# Mutating a nanobody against a GH25 family lysozyme

The target is a GH25 family lysozyme from Selenomonadaceae, and the sequence used here may be just one domain of it.

Target sequence: MFITHVNNAVAYNLPYGIYYYAHAATIDEAIDEANWVDMQIKTYLNGQNPPLGIWYDAEDKSMLKYNINVAYMIGNFINRLNELNYNYVGLYSSYNWLTNIIDLNLLADYVPIRTAQYYHENSFKLEYPNRICKIWQYTNCKQINNICLDCNIYYE

Starting nanobody (VHH): EVQLVESGGGLVQAGGSLRLSCAASGSDSIVINSRWYRQAPGKQRELVASIFSDGNTNYVDSVKGRFTISRDNAENTLYLQMNSLKPEDTAVYYCWDFRYTDDLDEYWGQGTQVTVSS

Predicted starting complex, target first:
């Protein structure tokens, strides 16, 4: 539950990042998703920038249904949040999407990229030790007041 | 089922040109990304060029300005125009498609040999 997980992280002064599970299949939809994330931060996080960033989780095949280059949705989501003064905004995706679907050459070089655990099973783990949202992985759903903190905050 | 068949390979002298074709059959599906790969004897398969559904293309540095990837959606065919060929371009060339069918899947062709003589 997004609201409960975030409120507990703030209450215990823990660093946190947020992930937004993307469904945008057009540029306008990606901008709408960015505006929605901003509204959630203003509503539930008192307008505070998440210390560990905002991550556009681009891995759902619904993003492909109109055959628009996914990099445009990613870029426009990030740019919109940058316009709203969120400066730590990046791309989170699976290894398969990062290598085969997302045209990374269309994304600015400074856009941070993280992937969801795929390098645990191969050399990728050694190459990208800090690219997974890991701040609370070490706690493995560490319970604070019976709330489990993890890095899988999805907007369903 | 989607099947990819390459053609247009062969023997050519250095400085020459070849045009590779990759015809797809078996399904009406949306092509997300198409690529040419190549594999020289004793080496790993490497990316040569890619083209996304919006026409955006990417090339490995060693072929920029000499090779052109293109796609004819009406003919369901991917092309690689190879100009100013060098002996280092000698390899088996493979086409590759990433498609949205019922699932997101990749498809490989069987390969076509390109040999560039000095």
């Amino acid at each position: 539950m997004f609201i409960t997980h975030v409120n507990n992280a703030v209450a215990y002064n823990l660093p946190y990042g947020i992930y937004y599970y993307a469904h945008a299949a057009t540029i306008d939809e990606a901008i709408d998703e960015a505006n929605w994330v901003d509204m959630q931060i203003k509503t539930y996080l008192n307008g505070q920038n998440p210390p560990l960033g905002i991550w556009y989780d681009a891995e759902d095949k619904s993003m492909l249904k109109y055959n628009i280059n996914v990099a445009y949705m990613i870029g426009n989501f990030i740019n919109r949040l940058n316009e709203l003064n969120y400066n730590y905004v990046g791309l989170y995706s699976s290894y398969n999407w990062l290598t085969n679907i997302i045209d990374l050459n269309l994304l600015a070089d400074y856009v941070p990229i993280r992937t969801a655990q795929y390098y645990h099973e191969n050399s990728f783990k050694l190459e990208y030790p800090n690219r997974i949202c890991k701040i609370w992985q070490y706690t493995n759903c560490k319970q604070i007041n019976n709330i489990c903190l993890d890095c899988n905050i999805y907007y369903e | 089922e989607v099947q990819l068949v390459e053609s247009g390979g062969g023997l050519v002298q250095a400085g020459g040109s070849l045009r590779l074709s990759c015809a797809a059959s078996g399904s009406d599906s949306i092509v997300i990304n198409s690529r040419w790969y190549r594999q020289a004897p004793g080496k790993q398969r490497e990316l040569v060029a890619s083209i996304f559904s919006d026409g955006n293309t990417n090339y490995v540095d060693s072929v920029k300005g000499r090779f052109t990837i293109s796609r004819d959606n009406a003919e369901n065919t991917l092309y690689l125009q190879m100009n100013s060929l060098k002996p280092e371009d000698t390899a088996v060339y493979y086409c590759w498609d990433f498609r949205y069918t019922d699932d997101l899947d990749e498809y490989w062709g069987q390969g076509t040999q390109v040999t560039v003589s000095s």

Residues are numbered sequentially along each chain, not by an antibody scheme. The site of interest on the target comprises K61, L64, K65, Y72, W97, T99, N100, I101, N105 and L106 in helices, and N67, N69, I102 and D103 in loops.

All structures and outcomes here are computed predictions, not measurements, and real binding may differ. Each design is made from, and compared with, the best so far, called the parent. The first parent is the starting nanobody, which has no reliable pose on the target.

## Design 1: N33→D

Binder N33, in CDR1, has no known contacts while the pose is uncertain. The predicted result of making it aspartate is a loss of binding relative to the parent. The variant also lacks a reliable pose, so no contact explains the loss.

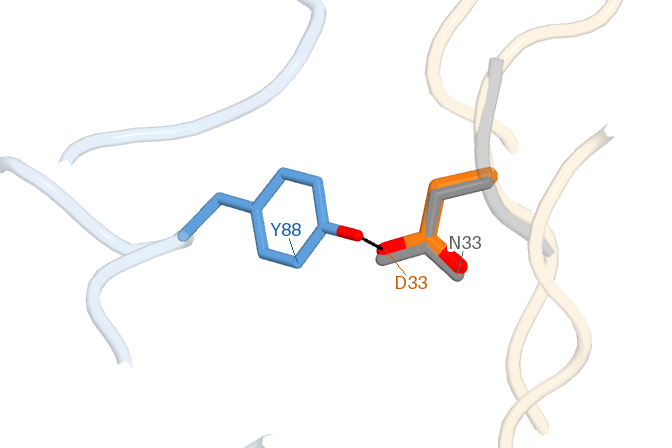
N33→D near target Y88, with the parent laid onto the new pose; close-ups show the old side chain in gray, the new in orange and target residues in blue. Only one of the repeated predictions is pictured each time, with dashes for its possible hydrogen bonds; the description keeps to bonds found in a majority of the models.

## Design 2: R35→P + Y100→F

Binder R35 in CDR1 and Y100 in CDR3 likewise have no assignable partners. In this variant, predicted recognition of the target is poorer. The pose stays unresolved. Proline may disturb the backbone, but its effect cannot be separated from that of removing the tyrosine hydroxyl.

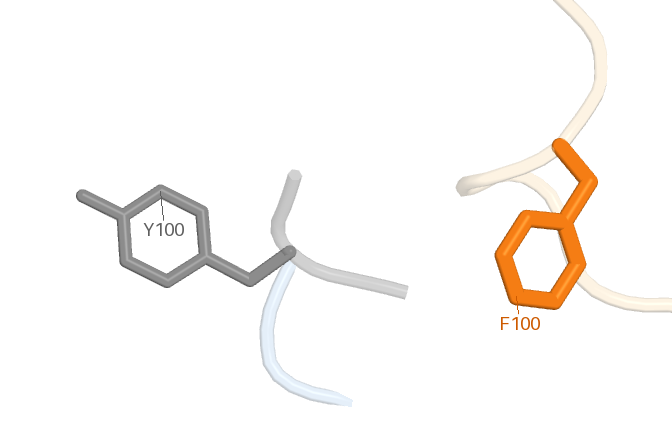
Y100→F, with the parent laid onto the new pose and no target residue close enough to draw.

## Design 3: F52→L

Binder F52 is a CDR2 aromatic with no defined contact. For leucine here, the prediction is a probable impairment of binding. No dependable pose emerges, though a smaller side chain may simply offer less surface for packing.

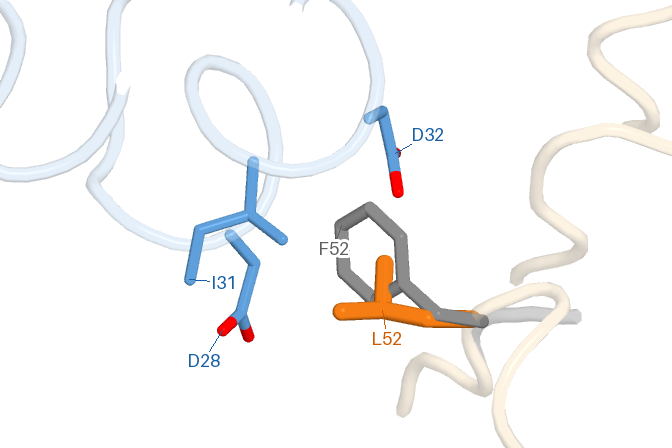
F52→L near target D28, I31 and D32, with the parent laid onto the new pose.

## Design 4: I30→D

Binder I30 is a hydrophobic CDR1 residue with no established partner. Changing it to aspartate is predicted to make the nanobody bind better, and this design becomes the parent. A defined pose now appears, in which D30 only grazes target N67. So light a contact hardly explains the gain; a polar residue may suit this position at the interface's edge.

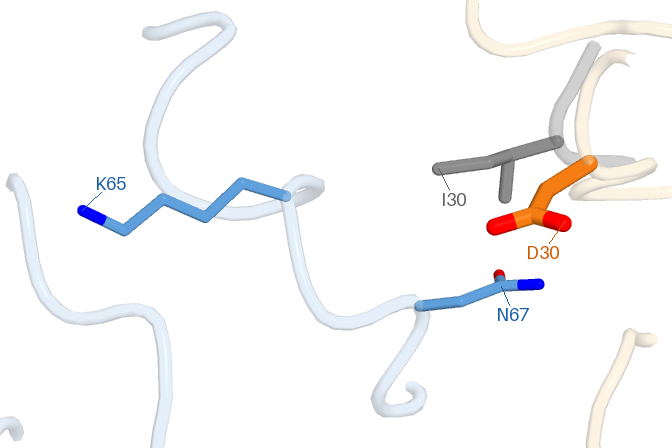
I30→D beside target K65 and N67.

## Design 5: N33→D + F52→V

In the new parent, binder N33 hydrogen-bonds to the backbone of target N100, while binder F52 rests against target I102 and D103. Modelled binding shows a large loss relative to the parent. The pose becomes uncertain again. Aspartate lacks asparagine's side-chain hydrogen-bond donor and valine lacks the broad ring, so either mutation could be responsible.

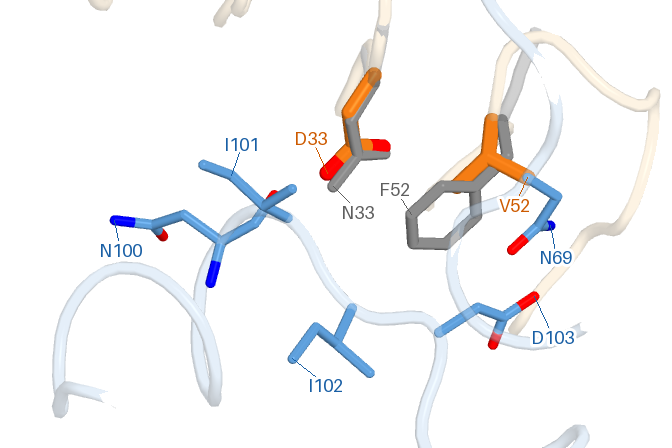
N33→D + F52→V laid onto the parent's pose, with target N69, N100, I101, I102 and D103.

## Design 6: D54→S

Binder D54, in CDR2, hydrogen-bonds to target N69 and Y72 and also lies against N69. In the serine variant, computed recognition is far poorer. The nanobody can no longer be placed with confidence. This particular parent seems to depend on those bonds, which the shorter serine may not reproduce.

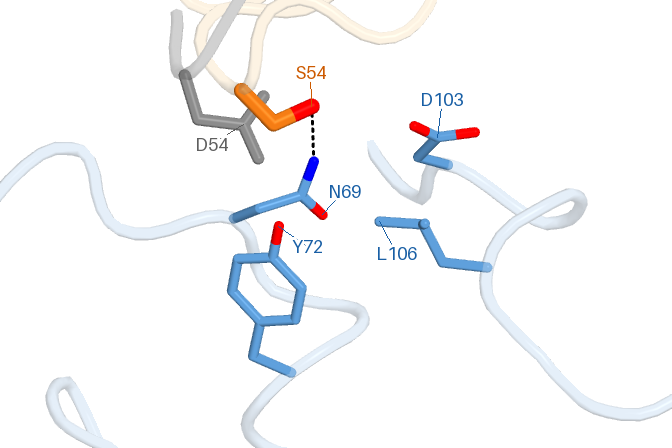
D54→S among target N69, Y72, D103 and L106.

## Design 7: V31→L + Y100→D

Binder V31, in CDR1, makes a backbone hydrogen bond to target N67, and binder Y100 lies across target K61, L64 and K65. The forecast for this pair is a probable impairment of binding. No reliable pose remains. Aspartate might seem a good match for lysines, but it cannot cover their hydrocarbon stems or a leucine as a ring can. V31→L may also contribute.

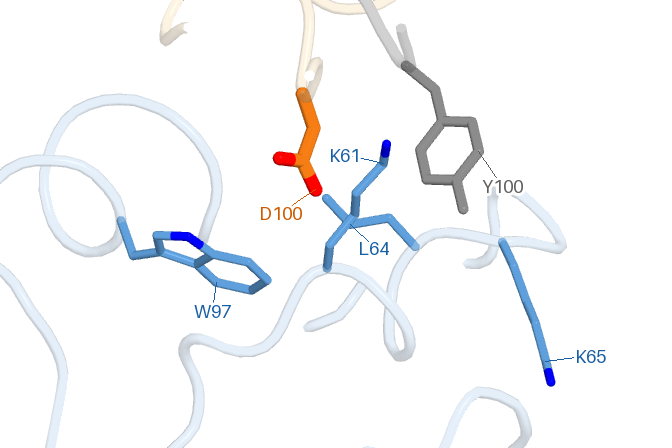
Y100→D laid onto the parent's pose, with target K61, L64, K65 and W97.

## Design 8: R35→Q + T101→E

Binder R35 hydrogen-bonds to target N100 and the backbone of target T99. Binder T101, in CDR3, makes a backbone hydrogen bond to target K61. Together, the mutations are expected to make the nanobody bind far worse. The defined pose is lost. Glutamine may lack the reach to replace arginine, although neither mutation is tested alone.

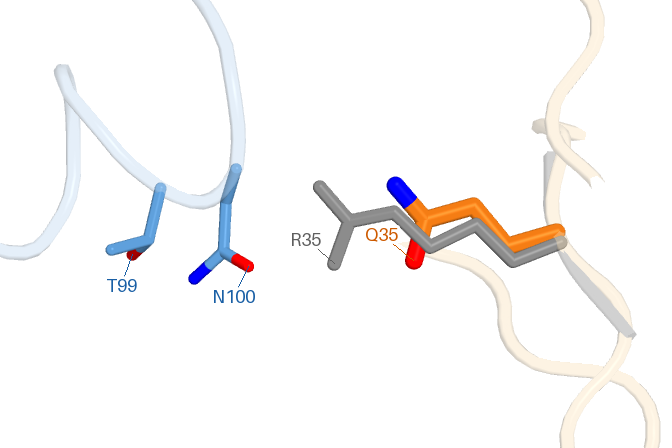
R35→Q laid onto the parent's pose, with target T99 and N100.

## Design 9: F98→I

Binder F98, in CDR3, sits against target N100 and I101. With isoleucine, the predicted result is a gain in binding over the parent, and the mutation is carried forward.

I98 touches only target I101, but its neighbours adjust. Binder I32 now also meets target I101, and binder D103 forms a salt bridge with target K61. Binder Y100 leaves target L64 and K65, and binder T101 loses its bond to target K61. The smaller side chain probably lets the loops settle into a better overall fit.

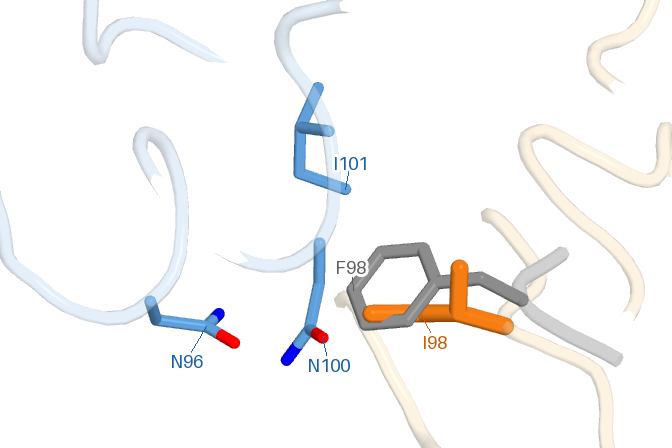
F98→I beside target N96, N100 and I101.

## Design 10: N33→T + D54→S

Binder N33 bonds to the backbone of target N100. Binder D54 still bonds to target N69 and Y72, but in this parent it lies close to another negative charge, target D103. In the double variant, predicted recognition is better, and both mutations are kept.

T33 preserves the backbone bond, and S54 hydrogen-bonds to target D103. Binder S53 picks up a bond to target N69 and binder Y100 regains target L64, while binder F52 slips off target I102. Trading repulsion for a hydrogen bond plausibly helps. Yet D54→S alone causes a large predicted loss in design 6, so its effect apparently depends on F98→I, N33→T or both.

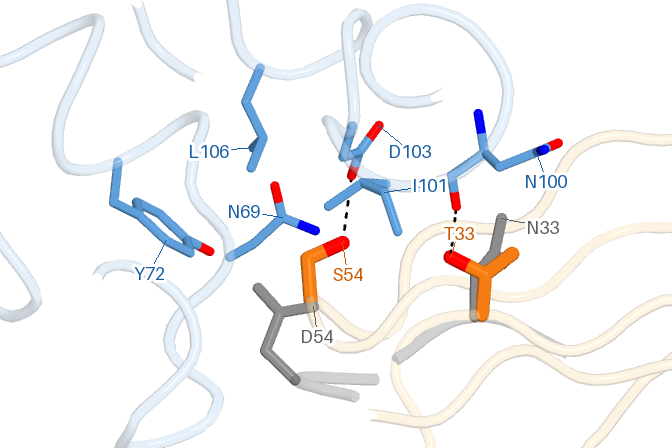
N33→T + D54→S with target N69, Y72, N100, I101, D103 and L106.

## Design 11: D30→Y

Binder D30 now leans on target N67. For tyrosine here, the computed verdict is a probable impairment of binding. Y30 keeps that contact and hydrogen-bonds to the backbone of target L64, K65 and N67, and binder Y100 gains target K65. However, binder S53 loses its bond to target N69. That loss may outweigh the additions, though the contacts give no clear explanation.

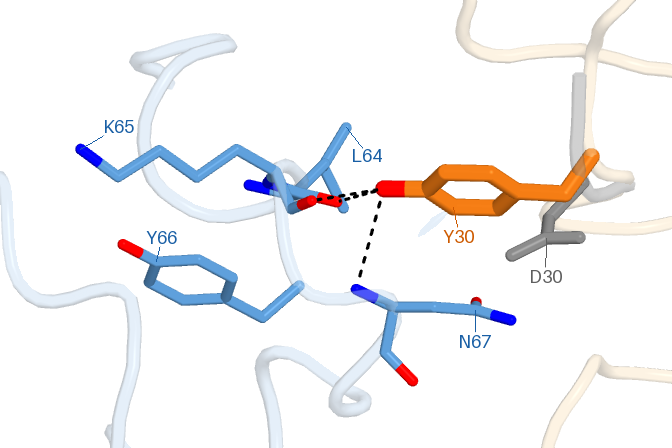
D30→Y beside target L64, K65, Y66 and N67.

## Design 12: F52→W + T101→A

Binder F52 now touches only target D103, and binder T101 has no lasting target contact. These mutations are predicted to make the nanobody bind better, so both pass into the parent.

W52 spreads across target N100, I102 and D103, while A101 remains without a steady partner and binder I32 loses a contact with target L64. The larger ring is the likelier cause, consistent with the losses in designs carrying leucine or valine here, but it is not tested alone.

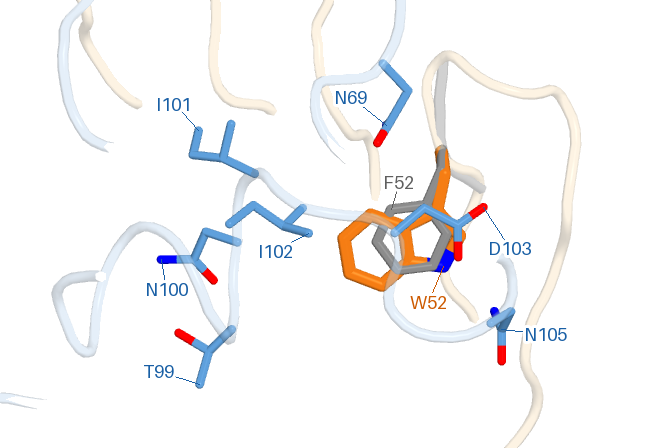
F52→W with target N69, T99, N100, I101, I102, D103 and N105.

## Design 13: I32→V

Binder I32, in CDR1, nestles against target I101. Trimming it to valine gives a loss in modelled binding relative to the parent. V32 still reaches target I101, but binder L104 loses contact with target K61. Isoleucine's extra carbon may support the packing of CDR3 against the target.

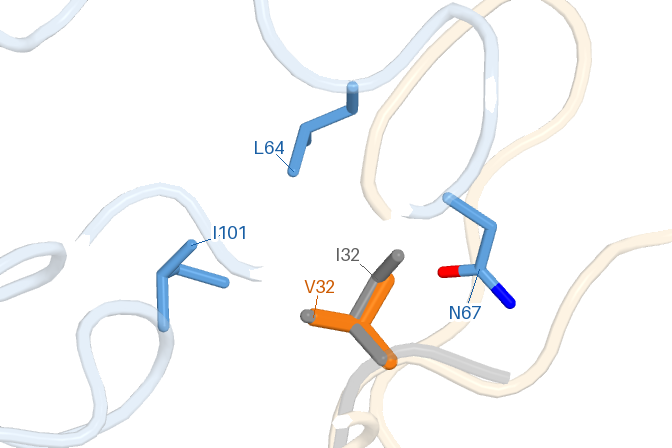
I32→V near target L64, N67 and I101.

## Design 14: D105→E

Binder D105, in CDR3, makes no persistent contact with the target. In the glutamate variant, predicted recognition is about the same, and the parent is retained. E105 finds no steady partner either, so lengthening the side chain while keeping its charge probably changes little.

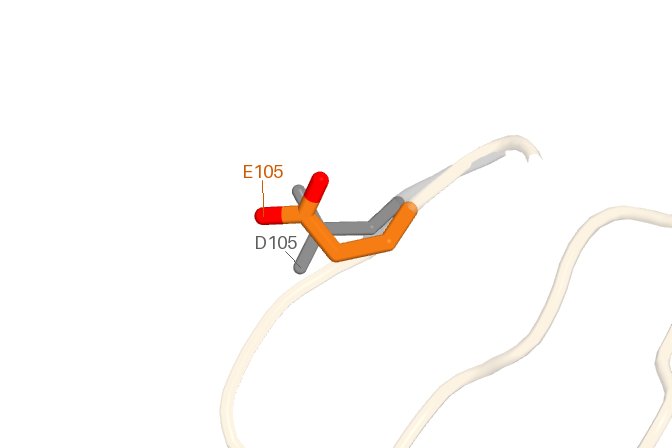
D105→E, with no target residue close enough to draw.

## Design 15: S53→F + N58→D

In CDR2, binder S53 hydrogen-bonds to target N69, and binder N58 to target N105. The prediction for this pair is a large impairment of binding. Both bonds disappear: F53 merely brushes target N67, and D58 scarcely reaches target N105. Binder W52 also loses target N100 and I102, and binder N56 no longer rests against target D103. Added bulk, added charge or both may be dislodging CDR2.

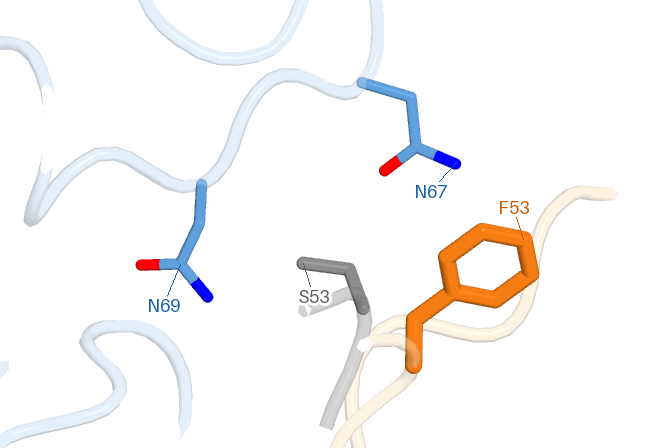
S53→F beside target N67 and N69.

## The resulting nanobody

The best overall is design 12, carrying I30→D + N33→T + F52→W + D54→S + F98→I + T101→A. It is predicted to bind far better than the starting nanobody, and its interface is modelled with confidence.

Final sequence: EVQLVESGGGLVQAGGSLRLSCAASGSDSDVITSRWYRQAPGKQRELVASIWSSGNTNYVDSVKGRFTISRDNAENTLYLQMNSLKPEDTAVYYCWDIRYADDLDEYWGQGTQVTVSS

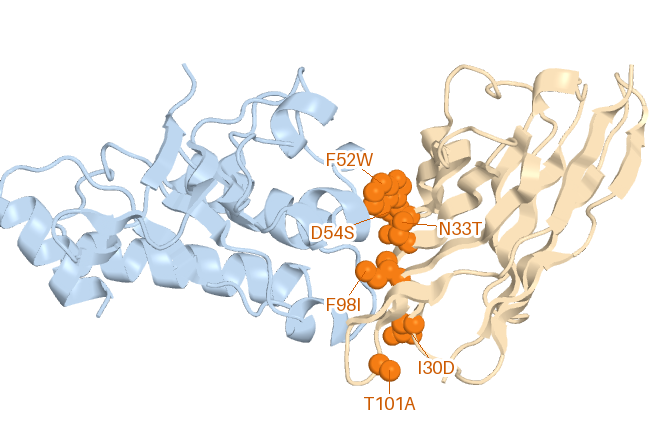
The whole final complex, with the target in pale blue, the binder in pale orange and side chains that differ from the start as orange spheres.

## What this target wants from a binder

The predictions favor a mix of hydrogen bonds and close packing along target T99 to D103. Binder T33 and R35 supply donors to the target backbone, W96 rests on target N100, and a broad aromatic at binder position 52 covers target N100, I102 and D103. Against target I101, isoleucine is preferred to valine at binder position 32 and to phenylalanine at position 98, so fit seems to matter more than size.

In the rest of CDR2, they favor small, neutral, polar side chains: binder S53 for target N69, S54 and N56 for target D103, and N58 for target N105. Serine at position 54 is favored only in designs that also carry T33 and I98. In CDR3, binder Y100 and L104 cover target K61 and L64, with L104 extending to target W97 and I101, while binder D103 pairs with the charge of target K61. Beside target N67, binder V31 provides a backbone bond, and aspartate at binder position 30 fares better than isoleucine or tyrosine.

The predictions argue against shrinking binder position 52 or placing aspartate at position 33. Less certainly, because the mutations come in pairs, they also argue against replacing binder R35 or Y100, enlarging V31 or S53, and making N58 acidic.